Substitutions in a nanobody against a Chloroflexota carrier domain

The target is a carrier domain-containing protein from Chloroflexota, possibly a single domain of it: MDKQQIVDKVVQTVAEIQEASGRSAVGIGLSTRPVGGLEDFDSLNGVEATVMLSESLGVNIPEDCNPFISKDGKRALSVGEIADTISTYIGSEALVR

The starting design is a 122-residue nanobody: QVQLAESGGGLVQAGGSLRLSCAASGRTSILKAMGWFRQAPGKERDFVAGIYIKQEFRYYADSVKGRFTITRDNYKNTLYLQMDSLKPEDTAVYYCKGNEGYLFGSPRGAVWGQGTLVTVSS

Computed backbone of the complex, before any changes:
């Protein structure tokens, strides 16, 4: 799975959360920072999205890992950065095989 | 379809510990997530801790991280909340929630217990 496919899944998942929550899902792209950058999308939404992505991509995401937030918890990650982080999980899955 | 029964609430002094249990019965295999919410008097119901069953992914509200521990016994279909270093602001009715979908905050596919009162005195 290439990065563009991962980006598309991230956008789709974030949009699904916004739509299910009655919020706008318009304008989600590579530079979007979902936590803090989208209507009422908070840290819990980031965790929900992470688990949804884990399921849809068939990968294990480490416990207490939130790819929507920087490791120090101070900065929200962009869709592009989120996709980069998720790519490392897919790479790890392939190596374990 | 799914029934949730909480227990373990009570009165405890600040700094003390309490363990809540939530027994799940019925078609529990449809649940993707379980967790705890709490509602203090005059407040909205707030997320406390959750677990995604298949993924075994645990998540905590910042206000309880490091003090509360969520665990689940797969054999007994029982969810636990170990609450340590309790503070008066932890006083609330604690609700067990089960959810058929991954949007744990969503009312869609949600089942709730009746709640158990936790009072933390100073």
């Amino acid at each position: 799975m290439d990065k563009q496919q991962i980006v598309d899944k991230v956008v789709q998942t974030v949009a699904e959360i916004q739509e299910a929550s009655g919020r706008s899902a318009v304008g989600i792209g590579l530079s979007t920072r979902p936590v803090g950058g989208l209507e009422d999308f908070d840290s819990l939404n980031g965790v929900e999205a992470t688990v949804m992505l884990s399921e849809s991509l068939g990968v294990n995401i480490p416990e207490d890992c939130n790819p929507f937030i920087s490791k120090d918890g101070k900065r929200a990650l962009s869709v592009g950065e989120i996709a980069d982080t998720i790519s490392t999980y897919i790479g790890s899955e392939a190596l374990v095989r | 379809q799914v029934q949730l029964a909480e227990s373990g609430g009570g009165l405890v002094q600040a700094g003390g510990s309490l363990r809540l249990s939530c027994a799940a019965s019925g078609r529990t295999s449809i649940l993707k997530a379980m967790g705890w919410f709490r509602q203090a008097p005059g407040k909205e119901r707030d997320f406390v801790a959750g677990i995604y069953i298949k993924q075994e992914f645990r998540y905590y509200a910042d206000s309880v991280k490091g003090r509360f521990t969520i665990t689940r016994d797969n054999y007994k279909n029982t969810l636990y909340l170990q609450m340590d270093s309790l503070k008066p602001e932890d006083t609330a009715v604690y609700y067990c929630k089960g959810n058929e979908g991954y949007l744990f905050g969503s009312p869609r596919g949600a089942v709730w217990g009746q709640g158990t009162l936790v009072t933390v005195s100073s």

Every structure and binding outcome here is a computer prediction, not a measurement. Residues are numbered sequentially along each chain, not by an antibody scheme.

The binder starts with CDR2 and CDR3 against the target helix that carries Leu44, Val47, Glu48, Val51, Met52 and Glu55. Binder Tyr52, Gln55, Phe57 and Tyr102 gather around target Val51, while binder Lys54 and Arg58 form salt bridges with target Glu55 and Glu63, respectively. Each step alters the binder and is compared with the best design so far, initially this one.

Step 1. The substitutions are p.Glu56Gln, p.Arg58Thr and p.Tyr59Leu, all in CDR2. Glu56 grazes target Glu63, Arg58 pairs with it, and Tyr59 rests on target Leu44 and Val47. In this mutant, predicted binding is greatly diminished. No reliable pose emerges. Losing a charge pair and an aromatic ring together may be responsible.

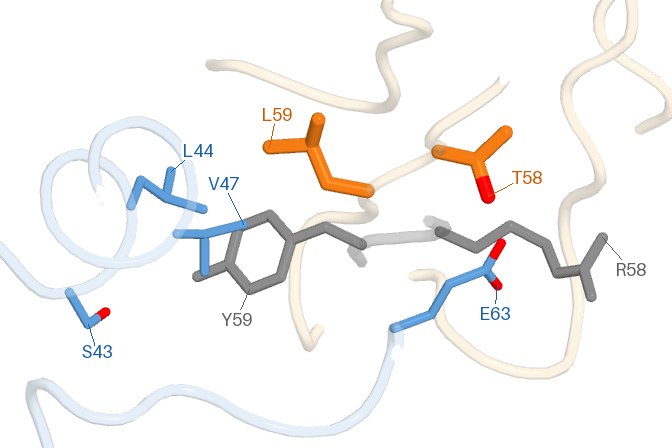
p.Tyr59Leu and p.Arg58Thr near target Leu44, Val47 and Glu63, with old side chains gray, new ones orange and target residues blue. The close-ups each come from a single predicted structure, whose polar contacts are dashed; the text goes by what most predictions agree on, which may be fewer bonds.

Step 2. This step combines p.Gln55Ala, p.Glu56Gly and p.Phe57Tyr. Gln55 lies on target Val51 and hydrogen-bonds to target Glu55, Glu56 skims target Glu63, and Phe57 meets Val51 and Glu63. The computed binding verdict: worsened. Tyr57 keeps Val51 and hydrogen-bonds to the target Ile61 backbone, but Ala55 only brushes Glu55 and binder Lys54 loses its salt bridge. Weaker polar attachment to Glu55 may be costly in this pose.

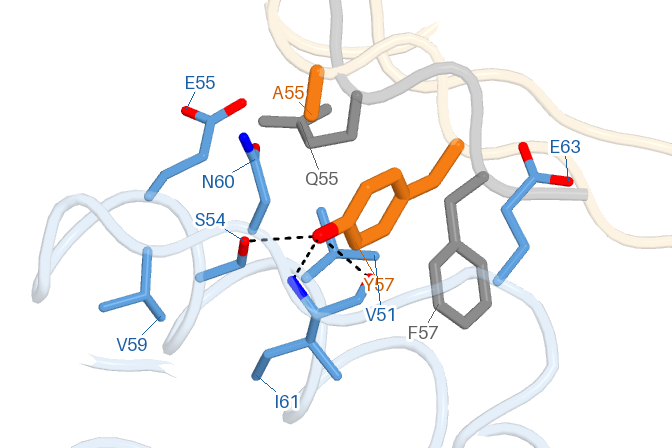
p.Phe57Tyr and p.Gln55Ala near target Val51, Glu55 and Ile61.

Step 3. The single substitution p.Gln55Asn shortens the amide side chain that reaches target Val51 and Glu55. It is predicted to compromise affinity severely. The binder cannot be placed with confidence. With one methylene fewer, the amide perhaps falls short of partners that this arrangement depends on.

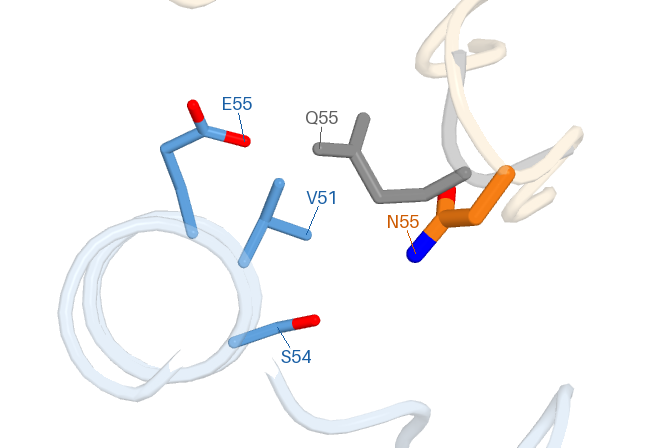
p.Gln55Asn laid onto the earlier design's pose, near target Val51, Ser54 and Glu55.

Step 4. Here p.Gln55Ser and p.Phe57Arg join p.Asn99Thr in CDR3. Gln55 touches target Val51 and Glu55, Phe57 touches Val51 and Glu63, and Asn99 has no lasting partner. According to the prediction, the binder becomes worse at holding the target. Arg57 hydrogen-bonds to the backbone of target Ile61 and Pro62, while Ser55 and Thr99 make no consistent contact. Both CDR2 positions leave Val51, and the new polar bonds probably do not repay that lost cover.

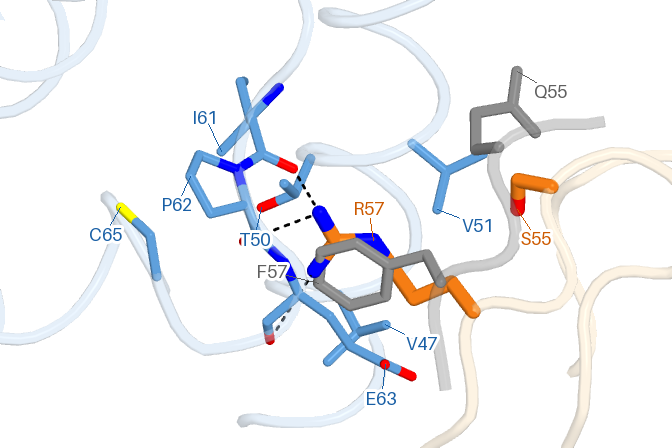
p.Phe57Arg and p.Gln55Ser near target Val51, Ile61, Pro62 and Glu63.

Step 5. The substitutions are p.Lys54Tyr, p.Gln55Val and p.Leu103Arg. Lys54 and Gln55 both bond to target Glu55, and Leu103 lies against target Ile17 and Glu48. The mutant's modelled binding is sharply diminished. Its position on the target is unresolved. Removing these bonds or placing a charge beside hydrophobic Ile17 could each contribute.

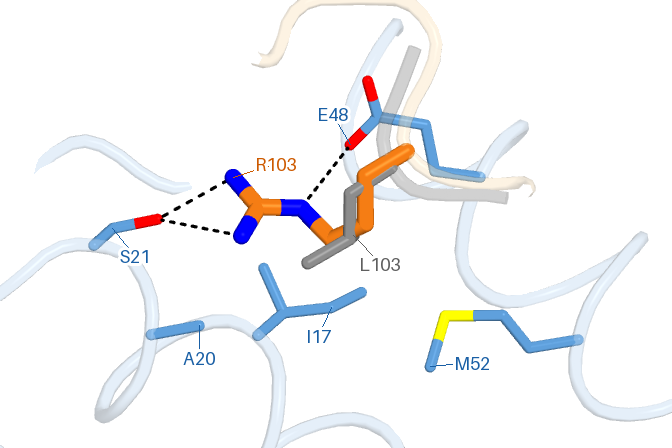
p.Leu103Arg near target Ile17, Glu48 and Met52.

Step 6. In CDR1, p.Ile30Glu replaces a residue with no regular target contact. The predicted verdict on binding: steady. Glu30 also stays clear, which probably explains the tolerance, although binder Arg58 gains a backbone hydrogen bond with target Glu63. The starting design remains the best design so far.

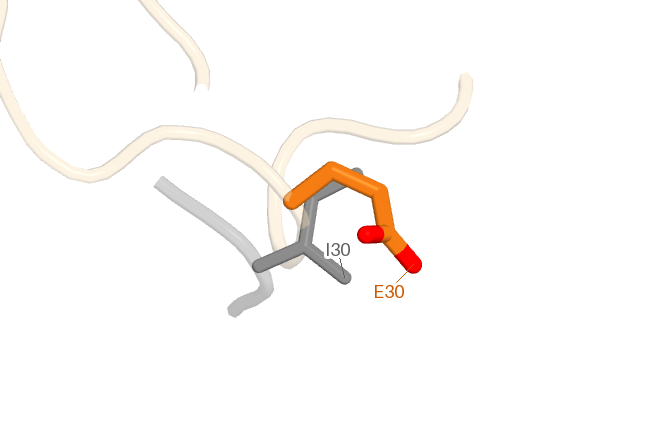
p.Ile30Glu, with no target residue close enough to draw.

Step 7. This step makes p.Tyr52Lys, p.Glu56Leu and p.Tyr102Leu. Tyr52 rests on target Val51, Glu56 grazes target Glu63, and Tyr102 covers target Val51 and Met52 while hydrogen-bonding to Glu55. The combination is expected to compromise affinity heavily. No credible complex results, plausibly because the helix's hydrophobic face loses aromatic cover at both positions.

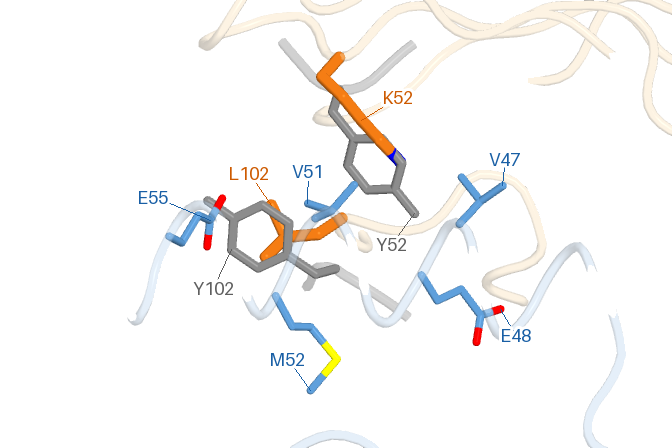
p.Tyr102Leu and p.Tyr52Lys near target Val51, Met52 and Glu55.

Step 8. The substitutions are p.Phe57Tyr, p.Asn99Val and p.Tyr102Phe. Phe57 contacts target Val51 and Glu63, Asn99 is unengaged, and Tyr102 contacts target Val51, Met52 and Glu55. According to the prediction, the binder holds the target better. The pose shifts: Tyr57 stays on Val51, Phe102 settles among target Glu16, Ile17, Ala20 and Met52, and Val99 joins binder Ala33 and Phe37 on target Leu44. Binder Lys54 loses its salt bridge, and Leu103 leaves target Ile17 and Glu48. Burying Leu44 may outweigh those losses, though no single substitution can be credited. All three carry forward into the new best design so far.

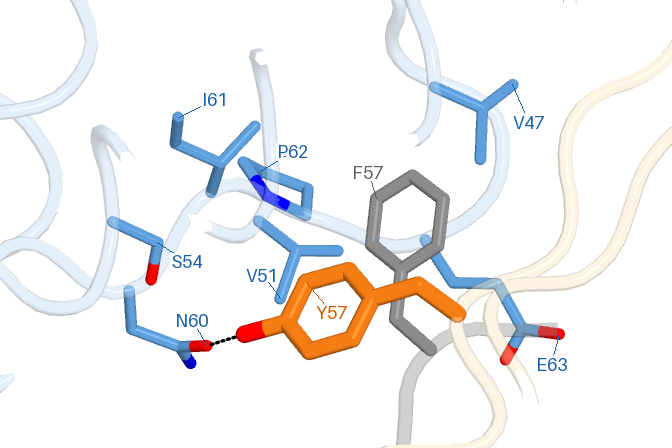
p.Phe57Tyr near target Val47, Val51, Ile61 and Glu63.

Step 9. This step combines p.Lys32Leu, p.Ser106Glu and p.Arg108Gly. Lys32 lies against target Glu48, Ser106 brushes target Ala20, and Arg108 bonds to Ala20, Ser21 and Glu48. Predicted target binding is greatly diminished in the mutant. No dependable pose is found. Stripping positive charges from around Glu48 while adding a negative one probably disfavors this acidic surface.

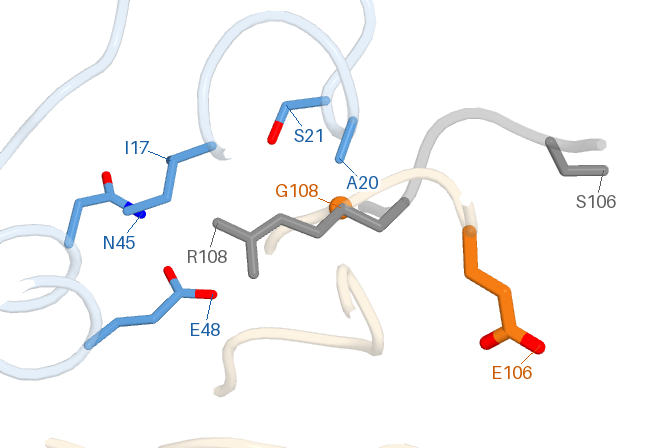
p.Arg108Gly and p.Ser106Glu laid onto the earlier design's pose, near target Ala20, Ser21 and Glu48.

Step 10. The substitution p.Gln55Asn is now made in the shifted design, where Gln55 still meets target Val51 and hydrogen-bonds to target Glu55. The computed binding verdict: improved. Asn55 only skims Val51, but binder Lys54 regains its salt bridge with Glu55, and binder Tyr59 trades target Val47 for Ile69. The shorter side chain may let the loop settle more comfortably in this pose. The contrast with step 3 shows how much a substitution depends on its background. Asn55 joins the best design so far.

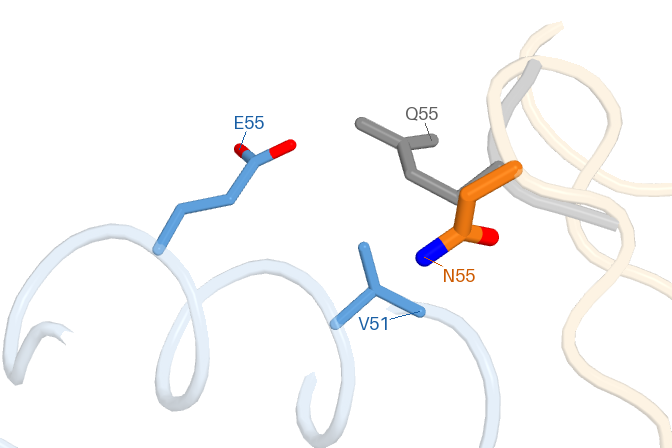
p.Gln55Asn near target Val51 and Glu55.

Step 11. The substitutions are p.Tyr52Leu, p.Tyr59Thr and p.Arg108Gln. Tyr52 sits on target Glu48 and Val51, Tyr59 on target Asp64, Asn66 and Ile69, and Arg108 links target Ala20, Ser21 and Glu48. Together they are predicted to compromise affinity badly. The binder's placement becomes uncertain, perhaps because separate anchors weaken at once.

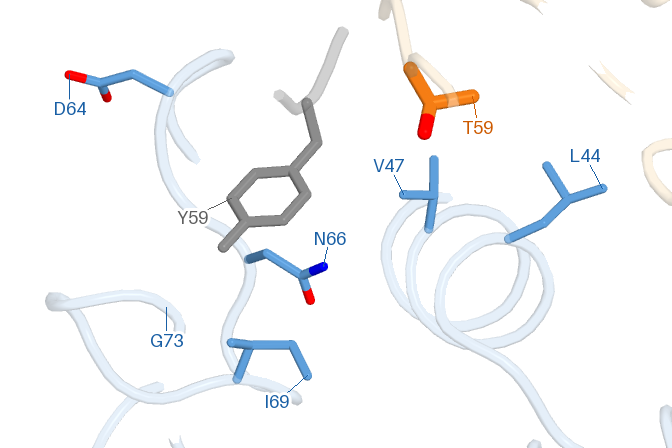
p.Tyr59Thr near target Asp64, Asn66 and Ile69.

Step 12. Here the changes are p.Gly35Arg, p.Tyr52Val and p.Asn55Phe. Gly35 lightly touches target Leu44, Tyr52 covers target Glu48 and Val51, and Asn55 grazes Val51. According to the prediction, the binder is far worse at holding the target. No trustworthy pose appears. Arginine may crowd Leu44, and valine probably cannot fill the space of the tyrosine ring.

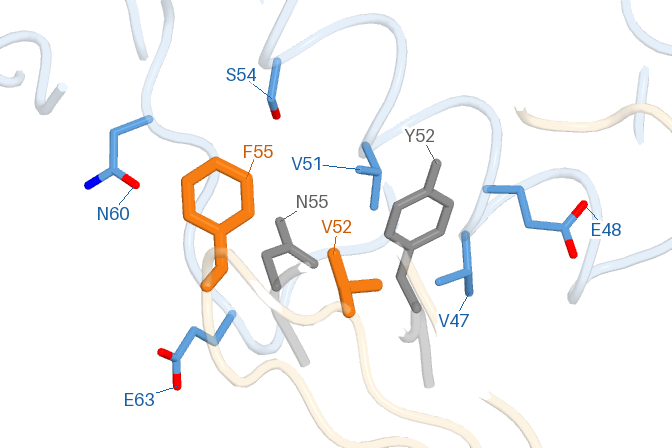
p.Tyr52Val and p.Asn55Phe near target Val47, Glu48 and Val51.

Step 13. The substitution p.Ile30Glu is made in the current background, where Ile30 still lacks a stable target partner. The mutant's predicted binding is preserved. Glu30 again stays off the target, and firmer contact of binder Phe102 with target Ile17 and Met52 brings no clear benefit. The substitution is not kept.

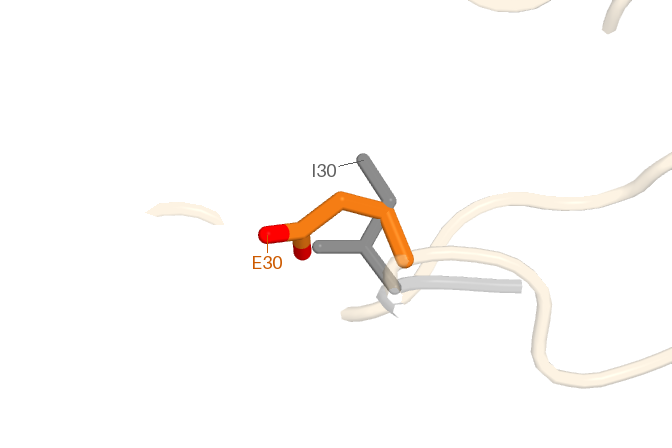
p.Ile30Glu, with no target residue within drawing range.

Step 14. On its own, p.Tyr52Leu replaces the ring lying across target Glu48 and Val51. The modelled binding verdict: much worsened. No convincing complex forms. Hydrophobicity alone seems insufficient here, and this substitution could by itself account for step 11.

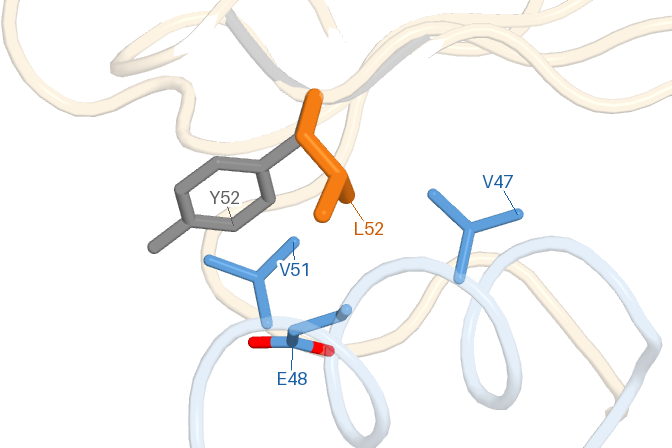
p.Tyr52Leu laid onto the earlier design's pose, near target Val47, Glu48 and Val51.

Step 15. This step combines p.Tyr57Trp, p.Tyr59Arg and p.Arg108Lys. Tyr57 covers target Val47, Thr50, Val51 and Glu63 and hydrogen-bonds to the Cys65 backbone. Tyr59 lies along target Asp64, Asn66 and Ile69, and Arg108 bonds to target Ala20, Ser21 and Glu48. The set is expected to compromise affinity greatly. Trp57 keeps the packing but bonds to the target Ile61 backbone instead, Arg59 meets Val47 and Asn66, and Lys108 keeps backbone bonds without the Glu48 salt bridge. Binder Arg58 and Tyr60 also lose their bonds to the Glu63–Asp64 stretch. Similar size or charge apparently does not preserve this polar network.

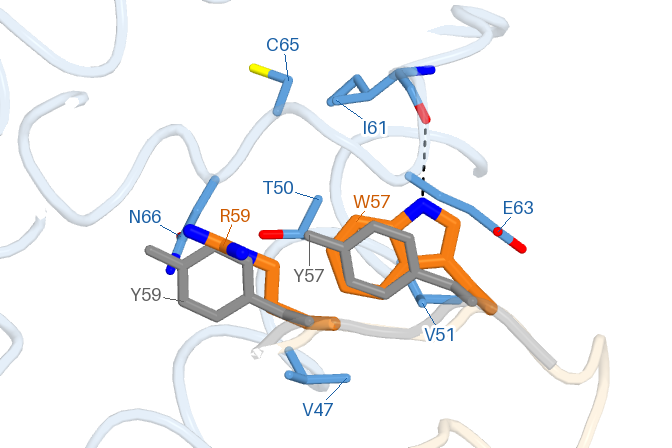
p.Tyr57Trp and p.Tyr59Arg near target Val47, Ile61, Cys65 and Asn66.

Step 16. The substitutions are p.Met34Ala, p.Tyr52Leu and p.Tyr57Thr. Met34 brushes target Leu44, while both tyrosines rest on target Val51 and its neighbors. According to the prediction, the binder holds the target much less well. Its pose is undetermined. Since p.Tyr52Leu is damaging alone, little can be inferred about the other two.

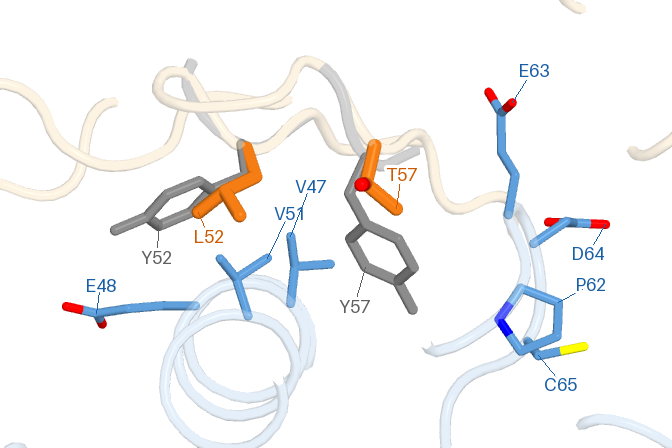
p.Tyr57Thr and p.Tyr52Leu laid onto the earlier design's pose, near target Val47, Glu48, Val51 and Cys65.

Step 17. This step makes p.Glu56Gly, p.Gly109Asn and p.Ala110Val. Glu56 skims target Glu63, and the two CDR3 residues have no persistent contact. The mutant's predicted binding is enhanced. Val110 grazes target Arg23, while Gly56 and Asn109 stay clear. Binder Arg58 loses its salt bridge, Tyr59 leaves target Ile69, and Arg108 loses packing against target Ser21. The contacts do not explain the gain, though relief of repulsion near Glu63 or a change in loop shape might. All three enter the best design so far.

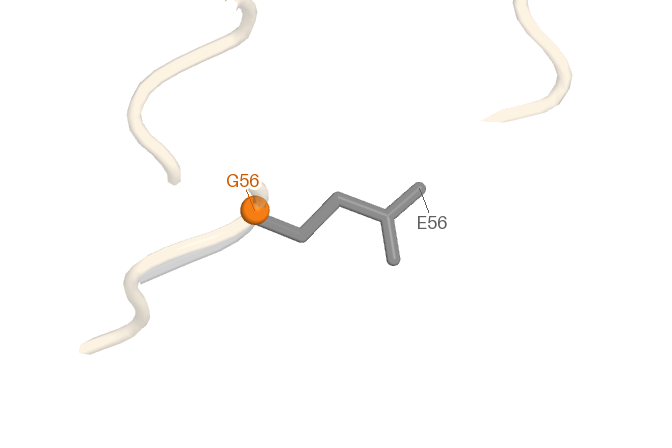
p.Glu56Gly, with no target residue near enough to show.

Step 18. The substitution p.Tyr52Asn puts a small amide where the ring covers target Glu48 and Val51. The predicted binding verdict: greatly worsened. The binder finds no well-defined position. As with leucine, the likely cause is loss of the tyrosine's broad, flat surface.

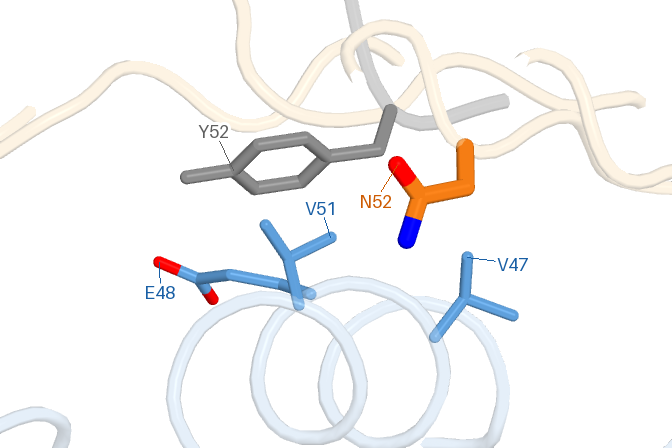
p.Tyr52Asn near target Val47, Glu48 and Val51.

The overall best is the design from step 17, which has a confidently modelled interface and is predicted to bind far better than the start. It carries p.Gln55Asn, p.Glu56Gly, p.Phe57Tyr, p.Asn99Val, p.Tyr102Phe, p.Gly109Asn and p.Ala110Val: QVQLAESGGGLVQAGGSLRLSCAASGRTSILKAMGWFRQAPGKERDFVAGIYIKNGYRYYADSVKGRFTITRDNYKNTLYLQMDSLKPEDTAVYYCKGVEGFLFGSPRNVVWGQGTLVTVSS

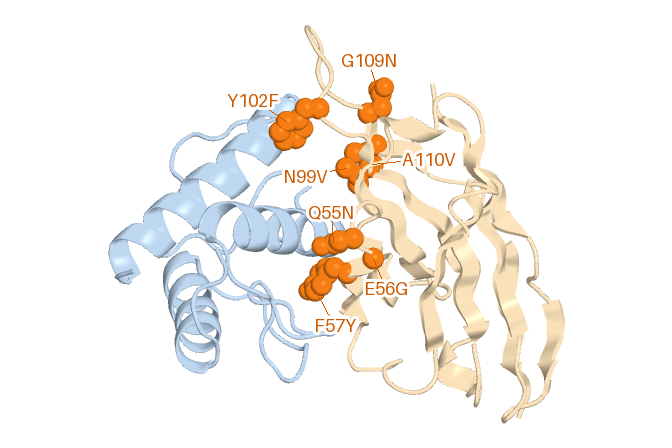
The whole final complex, with the target pale blue, the binder pale orange and side chains that differ from the start as orange spheres.

The predictions favor a binder that covers this target's hydrophobic helix face and answers the acidic residues around it. Binder Tyr52, over target Glu48 and Val51, has the clearest support, since neither leucine nor asparagine can replace it. Binder Tyr57 covers target Val47, Thr50 and Val51 and bonds to the Cys65 backbone, while binder Tyr59 lines target Asp64 to Asn66. Nonpolar binder Ala33, Phe37 and Val99 enclose target Leu44, and binder Phe102 fits against target Glu16, Ala20 and Met52. Positive side chains supply the salt bridges: binder Lys32 and Arg108 to target Glu48, Lys97 to Asp42, and Lys65 to Asp64.

The predictions argue against shrinking Tyr52 and, less directly because those changes came in groups, against removing the rings at binder positions 57, 59 and 102 or replacing Arg108. Binder position 30 tolerates glutamate, and position 55 favors asparagine over glutamine only after the pose has shifted.